# Side-chain swaps in a minibinder against ribonuclease VapC

How does a small protein cover a hydrophobic patch that is interrupted by glutamines and bordered by charged groups? That is the problem posed by this largely helical site on ribonuclease VapC from Cyanobacteriota, and the binder facing it is a 74-residue helical minibinder. All structures and binding effects described here are calculated, and only experiments could confirm them.

Target sequence: MKKALLDTNILSYFLRGELQVVTKLSEYQQFHSNLTFSILTYYEIKSGLLYKDAGKLLQQFEILANGSEILPLDLEIANVASIIYTDLRQRGLLITPIDLLIAASAIQHDCVLITANIKHFQNIFNLEYDNWAAPPLS

Starting binder: SIEEFYFVFLVKILIEVVKKFLKKNNGDEEKLKKFLKERYGFSDKLIEDLLKYILDGDIDPDKFLEKFVKLMKQ

This is the structural model for those sequences.
């Protein structure tokens, strides 16, 4: 099972105990002992929890984060993001800067981006992605 | 049971954090207690139970998990 980069909405589902995400993470943990997410995802979750004054959930998140691999931004990721930006802008498909940098992080670190927002990422070349929150096919 | 998996996962992480902290700090339990209180807001009772579970194995794992879940959910 390939290394996954978990985006903000997937980690939010995990913190709430959503069935599909917890199940996928249990399977993932058989191959990878640590979760991996971007420093941008850390910022988005922590800022949201602080705004909501969700102290207990923030404690849970800080425990999770302390056992996780948190990928910093660097020059290589900025270079990859700049290429993605130019391509998407020329095609009229531009996404937010945070989503661009998360996608660039996944590409640079050879990760599958795990997201509930496939539409945000579907037009990015060389990006592998999946949705752990999707209901199973019936 | 899915709720139990989530909290078991958090407890596993917490145990590894405590083990790494004690290794790095030469087994300084008072420094660990200060860290857990400041970083996570743990009570003295929860810290005592956690340390007994990690170091001694005297604490029933199910009882520790119940206390942890109660604290984390409110």
């Amino acid at each position: 099972m390939k290394k996954a980069l978990l985006d903000t909405n997937i980690l939010s589902y995990f913190l709430r105990g959503e069935l599909q995400v917890v199940t996928k993470l249990s399977e993932y943990q058989q191959f990878h002992s640590n979760l991996t997410f971007s420093i941008l995802t850390y910022y988005e979750i922590k800022s949201g929890l602080l705004y909501k004054d969700a102290g207990k959930l923030l404690q849970q998140f800080e425990i999770l984060a302390n056992g996780s691999e948190i990928l910093p931004l660097d020059l290589e990721i900025a270079n990859v993001a700049s290429i993605i930006y130019t391509d998407l802008r020329q095609r009229g498909l531009l996404i937010t800067p945070i989503d661009l940098l998360i996608a660039a992080s996944a590409i640079q670190h050879d990760c599958v981006l795990i997201t509930a927002n496939i539409k945000h990422f579907q037009n990015i070349f060389n990006l592998e992605y999946d949705n752990w929150a999707a209901p199973p096919l019936s | 049971s899915i709720e139990e998996f989530y909290f078991v996962f958090l407890v596993k992480i917490l145990i590894e954090v405590v083990k790494k902290f004690l290794k790095k700090n030469n087994g300084d339990e008072e420094k660990l207690k200060k860290f857990l209180k400041e970083r996570y807001g743990f009570s003295d009772k929860l810290i005592e139970d956690l340390l007994k579970y990690i170091l001694d194995g005297d604490i029933d794992p199910d009882k520790f998990l119940e206390k942890f879940v109660k604290l984390m959910k409110q």

1. What happens with I2K, which puts a charge on the binder's first helix where isoleucine touches target Leu19 and Val22? Predicted affinity is about the same, so the starting design stays. The lysine lies against target Gly17 and Leu19, its hydrocarbon stem probably standing in for isoleucine.

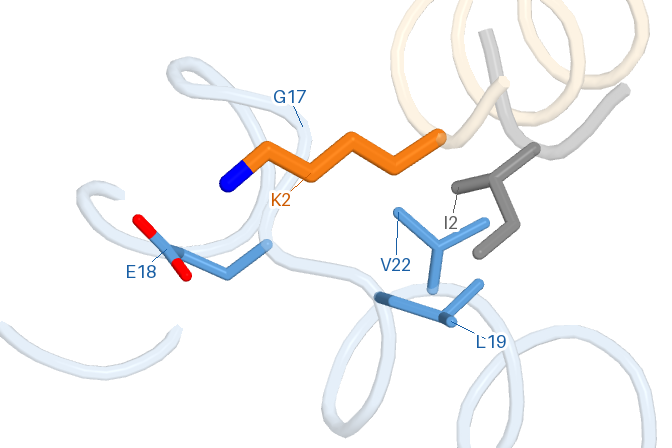
I2K near target Gly17, Glu18, Leu19 and Val22, with the old side chain gray, the new one orange and target residues blue. These views use one predicted model apiece and draw its polar contacts as dashes; the text follows the consensus of the predictions, so the two can differ.

2. Binder Phe5 rests on target Val22, Leu25 and Ser26, so what does the larger ring of F5W do? Predicted affinity hardly moves, and the swap is dropped. The tryptophan cannot be placed reliably, so contacts offer no explanation.

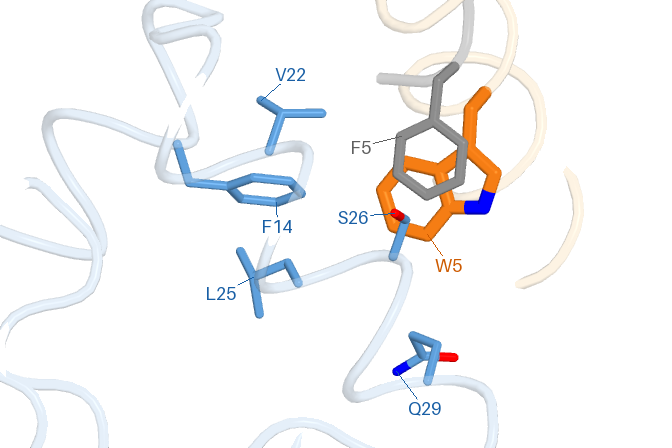
F5W beside target Phe14, Val22, Leu25, Ser26 and Gln29.

3. In the binder's fourth helix, Phe68 sits against target Ile63; what if F68Y adds a hydroxyl? Predicted affinity falls, and phenylalanine stays. The tyrosine's position is uncertain, but this spot may have little room for anything beyond a plain ring.

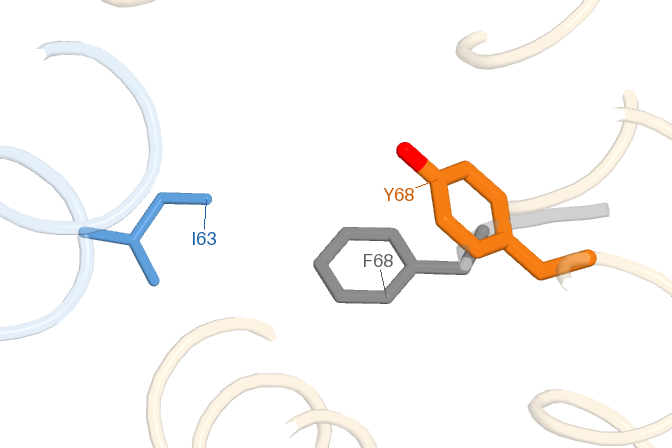
F68Y laid onto the earlier design's pose, beside target Ile63.

4. Tyr40, in the binder's second helix, touches target Glu62 and Ile63 and hydrogen-bonds to Asn66, with a backbone bond to Gln59. How does Y40L compare? Predicted affinity rises, making this the best design so far. Leucine rests on target Glu62, while binder Arg39 stops packing there and binder Phe5 leaves target Ser26. These losses do not explain the gain, though a compact side chain may fit more easily.

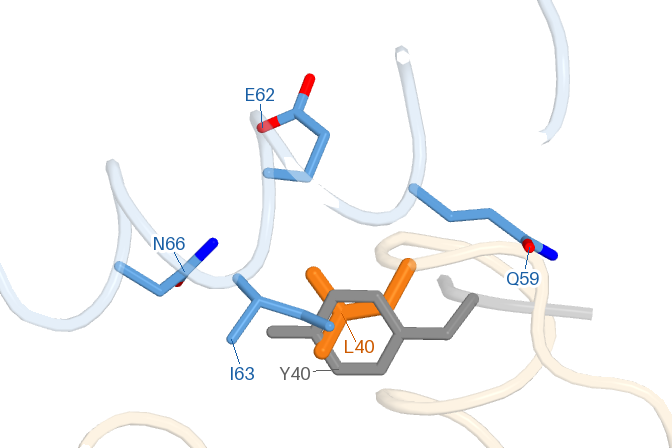
Y40L among target Gln59, Glu62, Ile63 and Asn66.

5. With Leu40 carried forward, what comes of G41H, at a binder loop glycine that has a backbone hydrogen bond to target Gln59? Predicted affinity holds level, and glycine remains. Histidine preserves the bond and reaches target Leu58, a contact that apparently adds little.

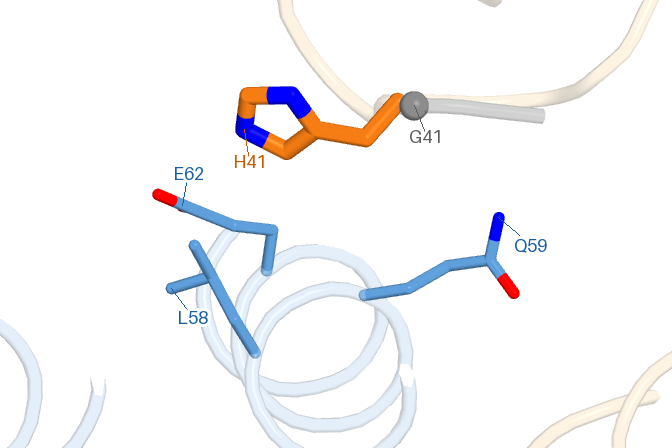
G41H next to target Leu58, Gln59 and Glu62.

6. Binder Phe9 nestles against target Phe14, Gln29 and Leu35; does F9W change anything? Predicted affinity is much as before, so the swap is not kept. Tryptophan retains those neighbors and hydrogen-bonds to Gln29, perhaps only replacing a bond the glutamine would make with water.

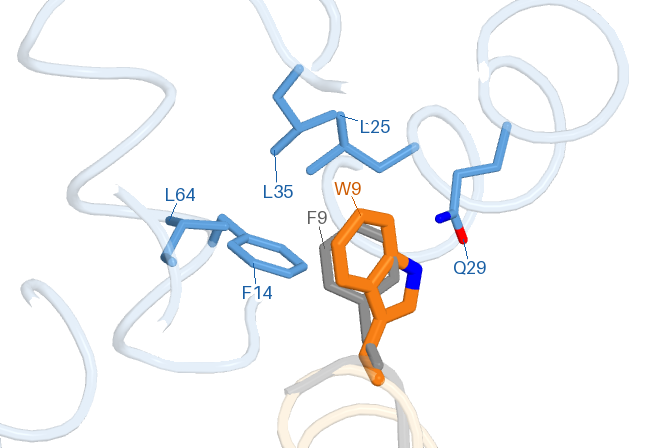
F9W with target Phe14, Leu25, Gln29, Leu35 and Leu64.

7. What about G41L+F42V, in the loop where binder Gly41 has its backbone bond to target Gln59 and binder Phe42 covers target Ile63? Predicted affinity falls sharply, and the pair is discarded. Neither new side chain has a dependable placement. Losing the ring is a plausible cause, since position 41 tolerates histidine, but the two effects cannot be separated.

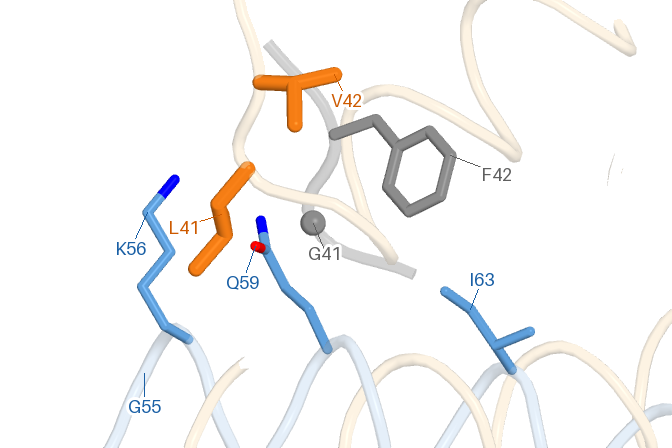
G41L+F42V laid onto the earlier design's pose, with target Gly55, Lys56, Gln59 and Ile63.

8. Binder Tyr6 touches target Phe14, Leu15 and Gln60, hydrogen-bonding to Gln60 and the Leu15 backbone. What does Y6S, with its much smaller hydroxyl-bearing side chain, do? It is expected to hurt, and tyrosine stays. Serine bonds to the backbone of target Phe14, and the binder's ends gain contacts, but binder Met72 stops packing against target Gln60. Serine is probably too short to fill the ring's space.

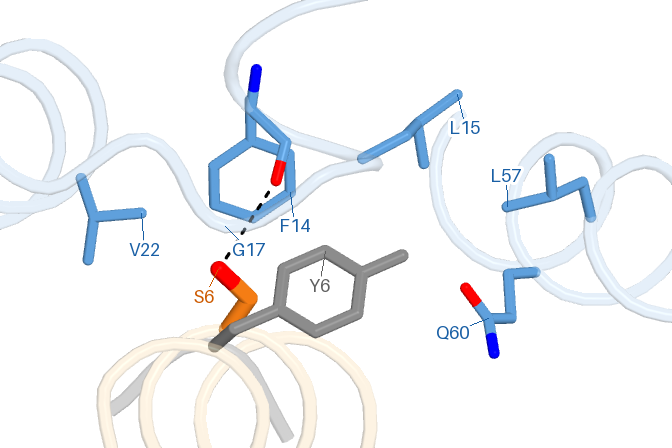
Y6S amid target Phe14, Leu15, Gly17, Val22, Leu57 and Gln60.

9. And if Y6M offers those same target residues, Phe14, Leu15 and Gln60, a long nonpolar chain? Predicted affinity is again lower than with tyrosine, which is retained. Methionine touches only target Phe14 and makes no hydrogen bond. Together, the two trials suggest that this position needs both bulk and a polar tip.

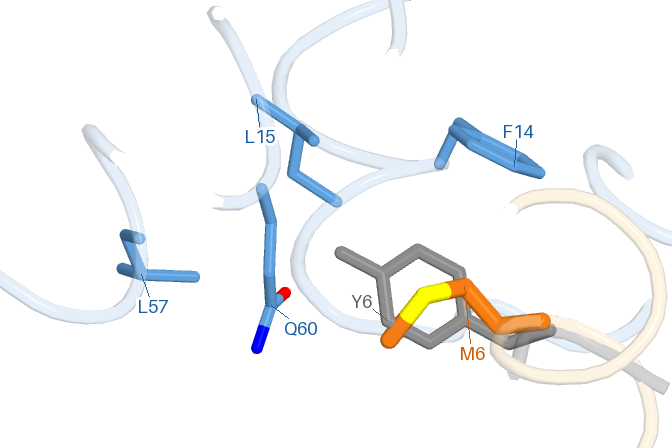
Y6M facing target Phe14, Leu15, Leu57 and Gln60.

10. Binder Ile13 meets target Ile63 and Leu64; how does I13R fare? Predicted affinity drops steeply, and the swap is set aside. Where the arginine lies is unclear, but pressing a long, charged group against hydrocarbon likely costs it water without supplying a partner.

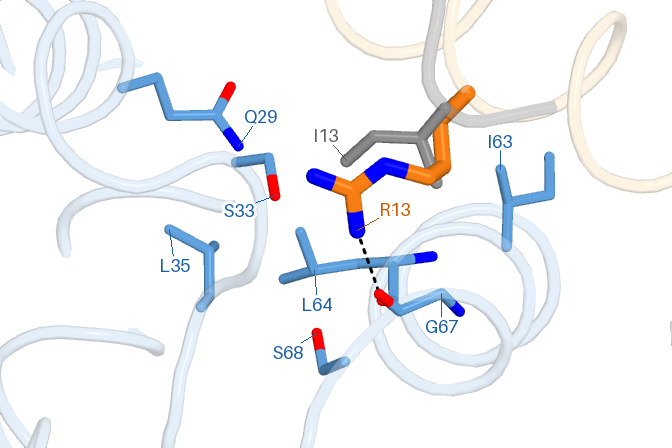
I13R with nearby target residues including Leu35, Ile63 and Leu64.

11. Binder Met72 lies along target Gln59 and Gln60, so what follows from the more polar M72H? Predicted affinity falls, leaving methionine in place. Histidine has no well-defined position; its rigid ring may follow the glutamines less well than a flexible chain does.

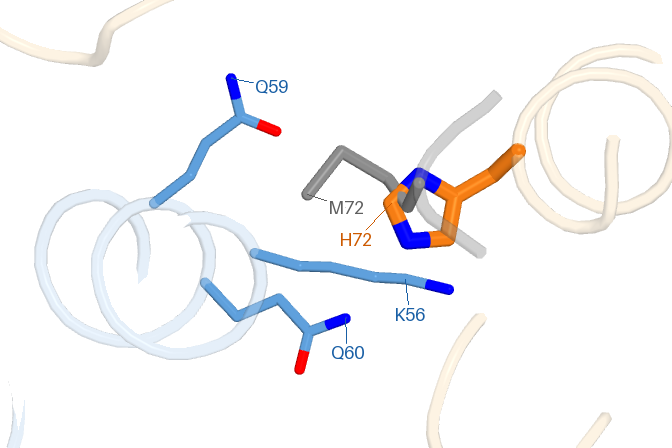
M72H near target Lys56, Gln59 and Gln60.

12. Next door, binder Leu71 has a backbone hydrogen bond to target Lys56. What does L71E bring? Predicted affinity is far higher, and this becomes the best design so far. The backbone bond persists, and binder Leu10 gains contact with target Phe14. No salt bridge appears, so direct contacts hardly explain so large a gain, but longer-range attraction between glutamate and the lysine is plausible.

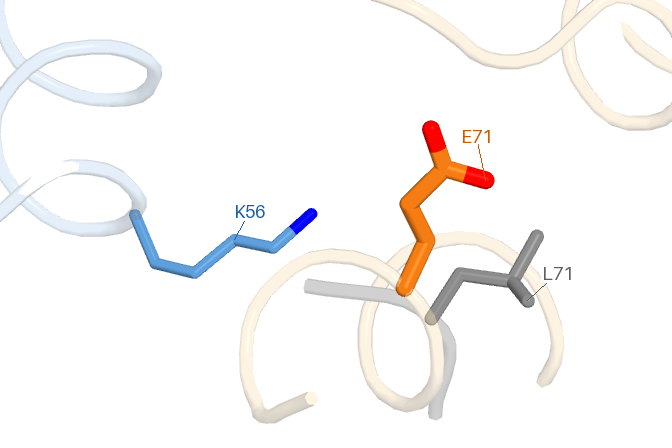
L71E beside target Lys56.

13. Binder Phe5 now only grazes target Leu19, Val22 and Thr23, while binder Glu16 has no lasting target contact. What is the effect of F5A+E16K? The pair is expected to help, and joins Leu40 and Glu71 in the best design so far. Alanine brushes target Leu19 and Val22, and lysine hydrogen-bonds to the backbone of target Ser33. The ring seems dispensable and the new bond may contribute, but neither swap can be credited alone.

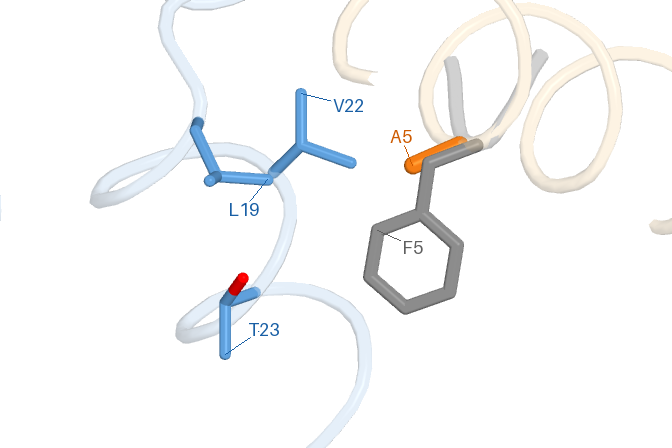
F5A with target Leu19, Val22 and Thr23.

14. Back at binder Phe68, which leans on target Ile63, what does F68W do? Predicted affinity is much lower, so phenylalanine is kept. Tryptophan still reaches Ile63, but binder Met72 trades its backbone bond to target Gln60 for contacts with target Lys56. As with tyrosine, extra bulk may disturb how the fourth helix sits.

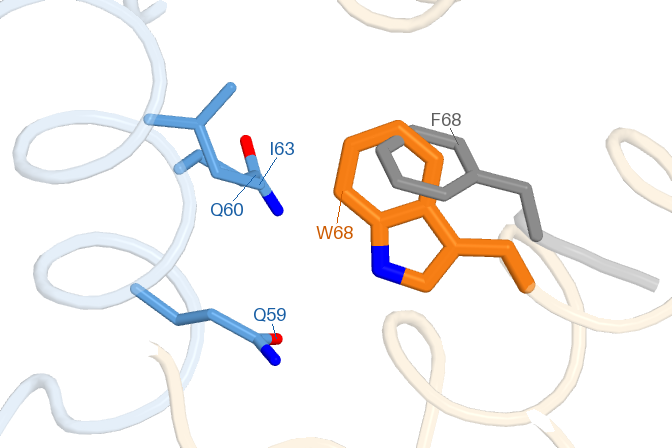
F68W alongside target Gln59, Gln60 and Ile63.

15. Binder Phe7 only skims target Gln60, and binder Val17 touches target Asn66; how does F7V+V17I turn out? Predicted affinity falls, and neither swap is adopted. Valine finds no stable target partner, while isoleucine spreads over target Ile63, Asn66 and Gly67. The lost ring may support the binder's own fold, although either swap could be responsible.

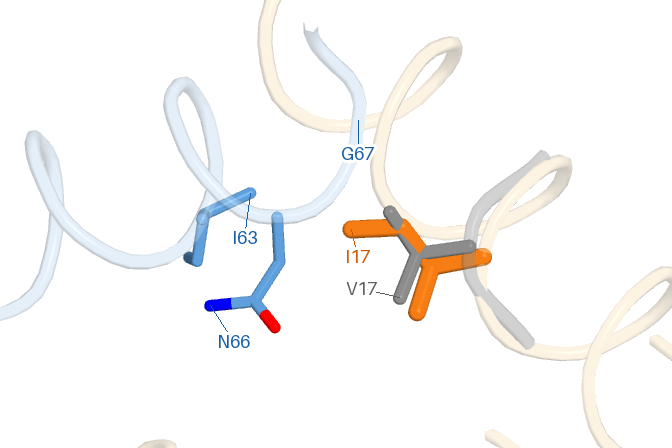
V17I by target Ile63, Asn66 and Gly67.

16. At the binder's tail, Gln74 makes glancing contact with target Lys56. Does Q74M matter? Predicted affinity is essentially unchanged, and glutamine stays. Methionine touches the lysine just as lightly, as might be expected of a loose chain end.

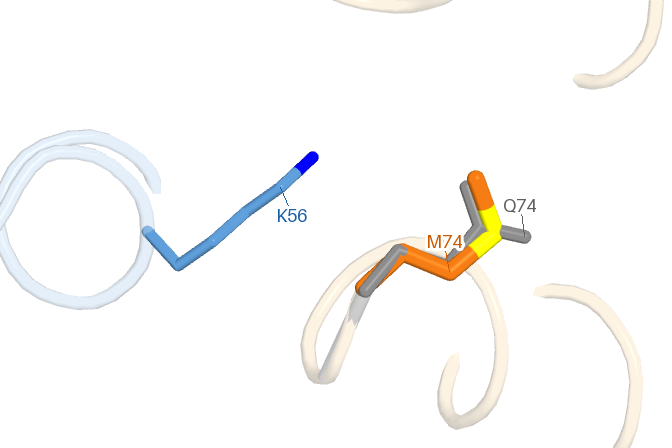
Q74M near target Lys56.

17. What if F7P replaces binder Phe7, with its faint contact to target Gln60? The swap is expected to hurt and is left out. Proline makes no lasting target contact, and binder Met72 loses its backbone bond to target Gln60. Both proline and valine lack the aromatic ring and suit helices less well, so the cost may lie in the binder's structure.

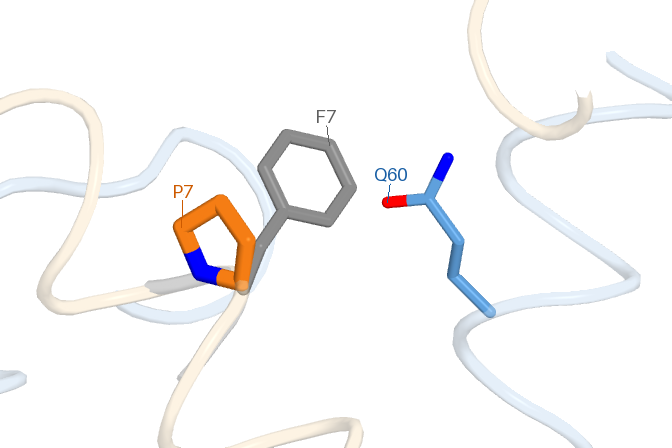
F7P near target Gln60.

The best design overall carries F5A+E16K+Y40L+L71E. Its predicted affinity is far higher than that of the start, and its interface is modelled with confidence.

Final binder: SIEEAYFVFLVKILIKVVKKFLKKNNGDEEKLKKFLKERLGFSDKLIEDLLKYILDGDIDPDKFLEKFVKEMKQ

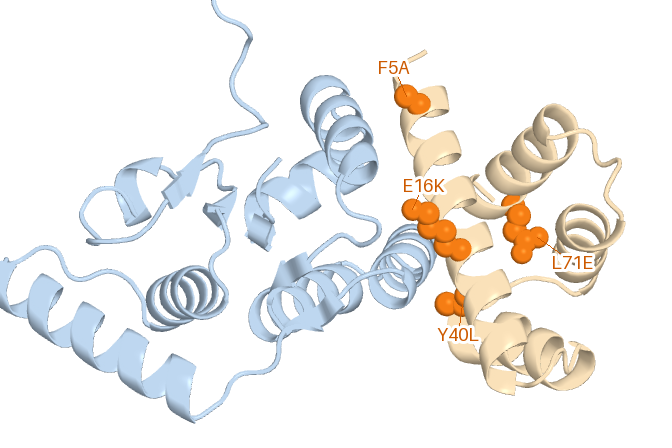
The final complex, with the target pale blue, the binder pale orange and side chains that differ from the start as orange spheres.

So what does this target want? The predictions favor a hydrophobic face on the binder's first helix, where Tyr6, Phe9 and Leu10 gather around target Phe14, and binder Ile13 covers target Ile63 and Leu64. Position 6 does best with a ring whose hydroxyl can reach target Gln60. Binder Phe42 and Phe68 add cover over target Ile63, and flexible binder Met72 follows target Gln59 and Gln60.

Around that core, the predictions favor leucine over tyrosine at binder position 40, glutamate at 71 near target Lys56, and lysine at 16 together with alanine at 5. They give no reward for larger rings at 5 or 9. They argue against arginine at 13, anything bulkier than phenylalanine at 68, histidine at 72, the paired loop swap at 41 and 42, and variants that give up the aromatic ring at 6 or 7.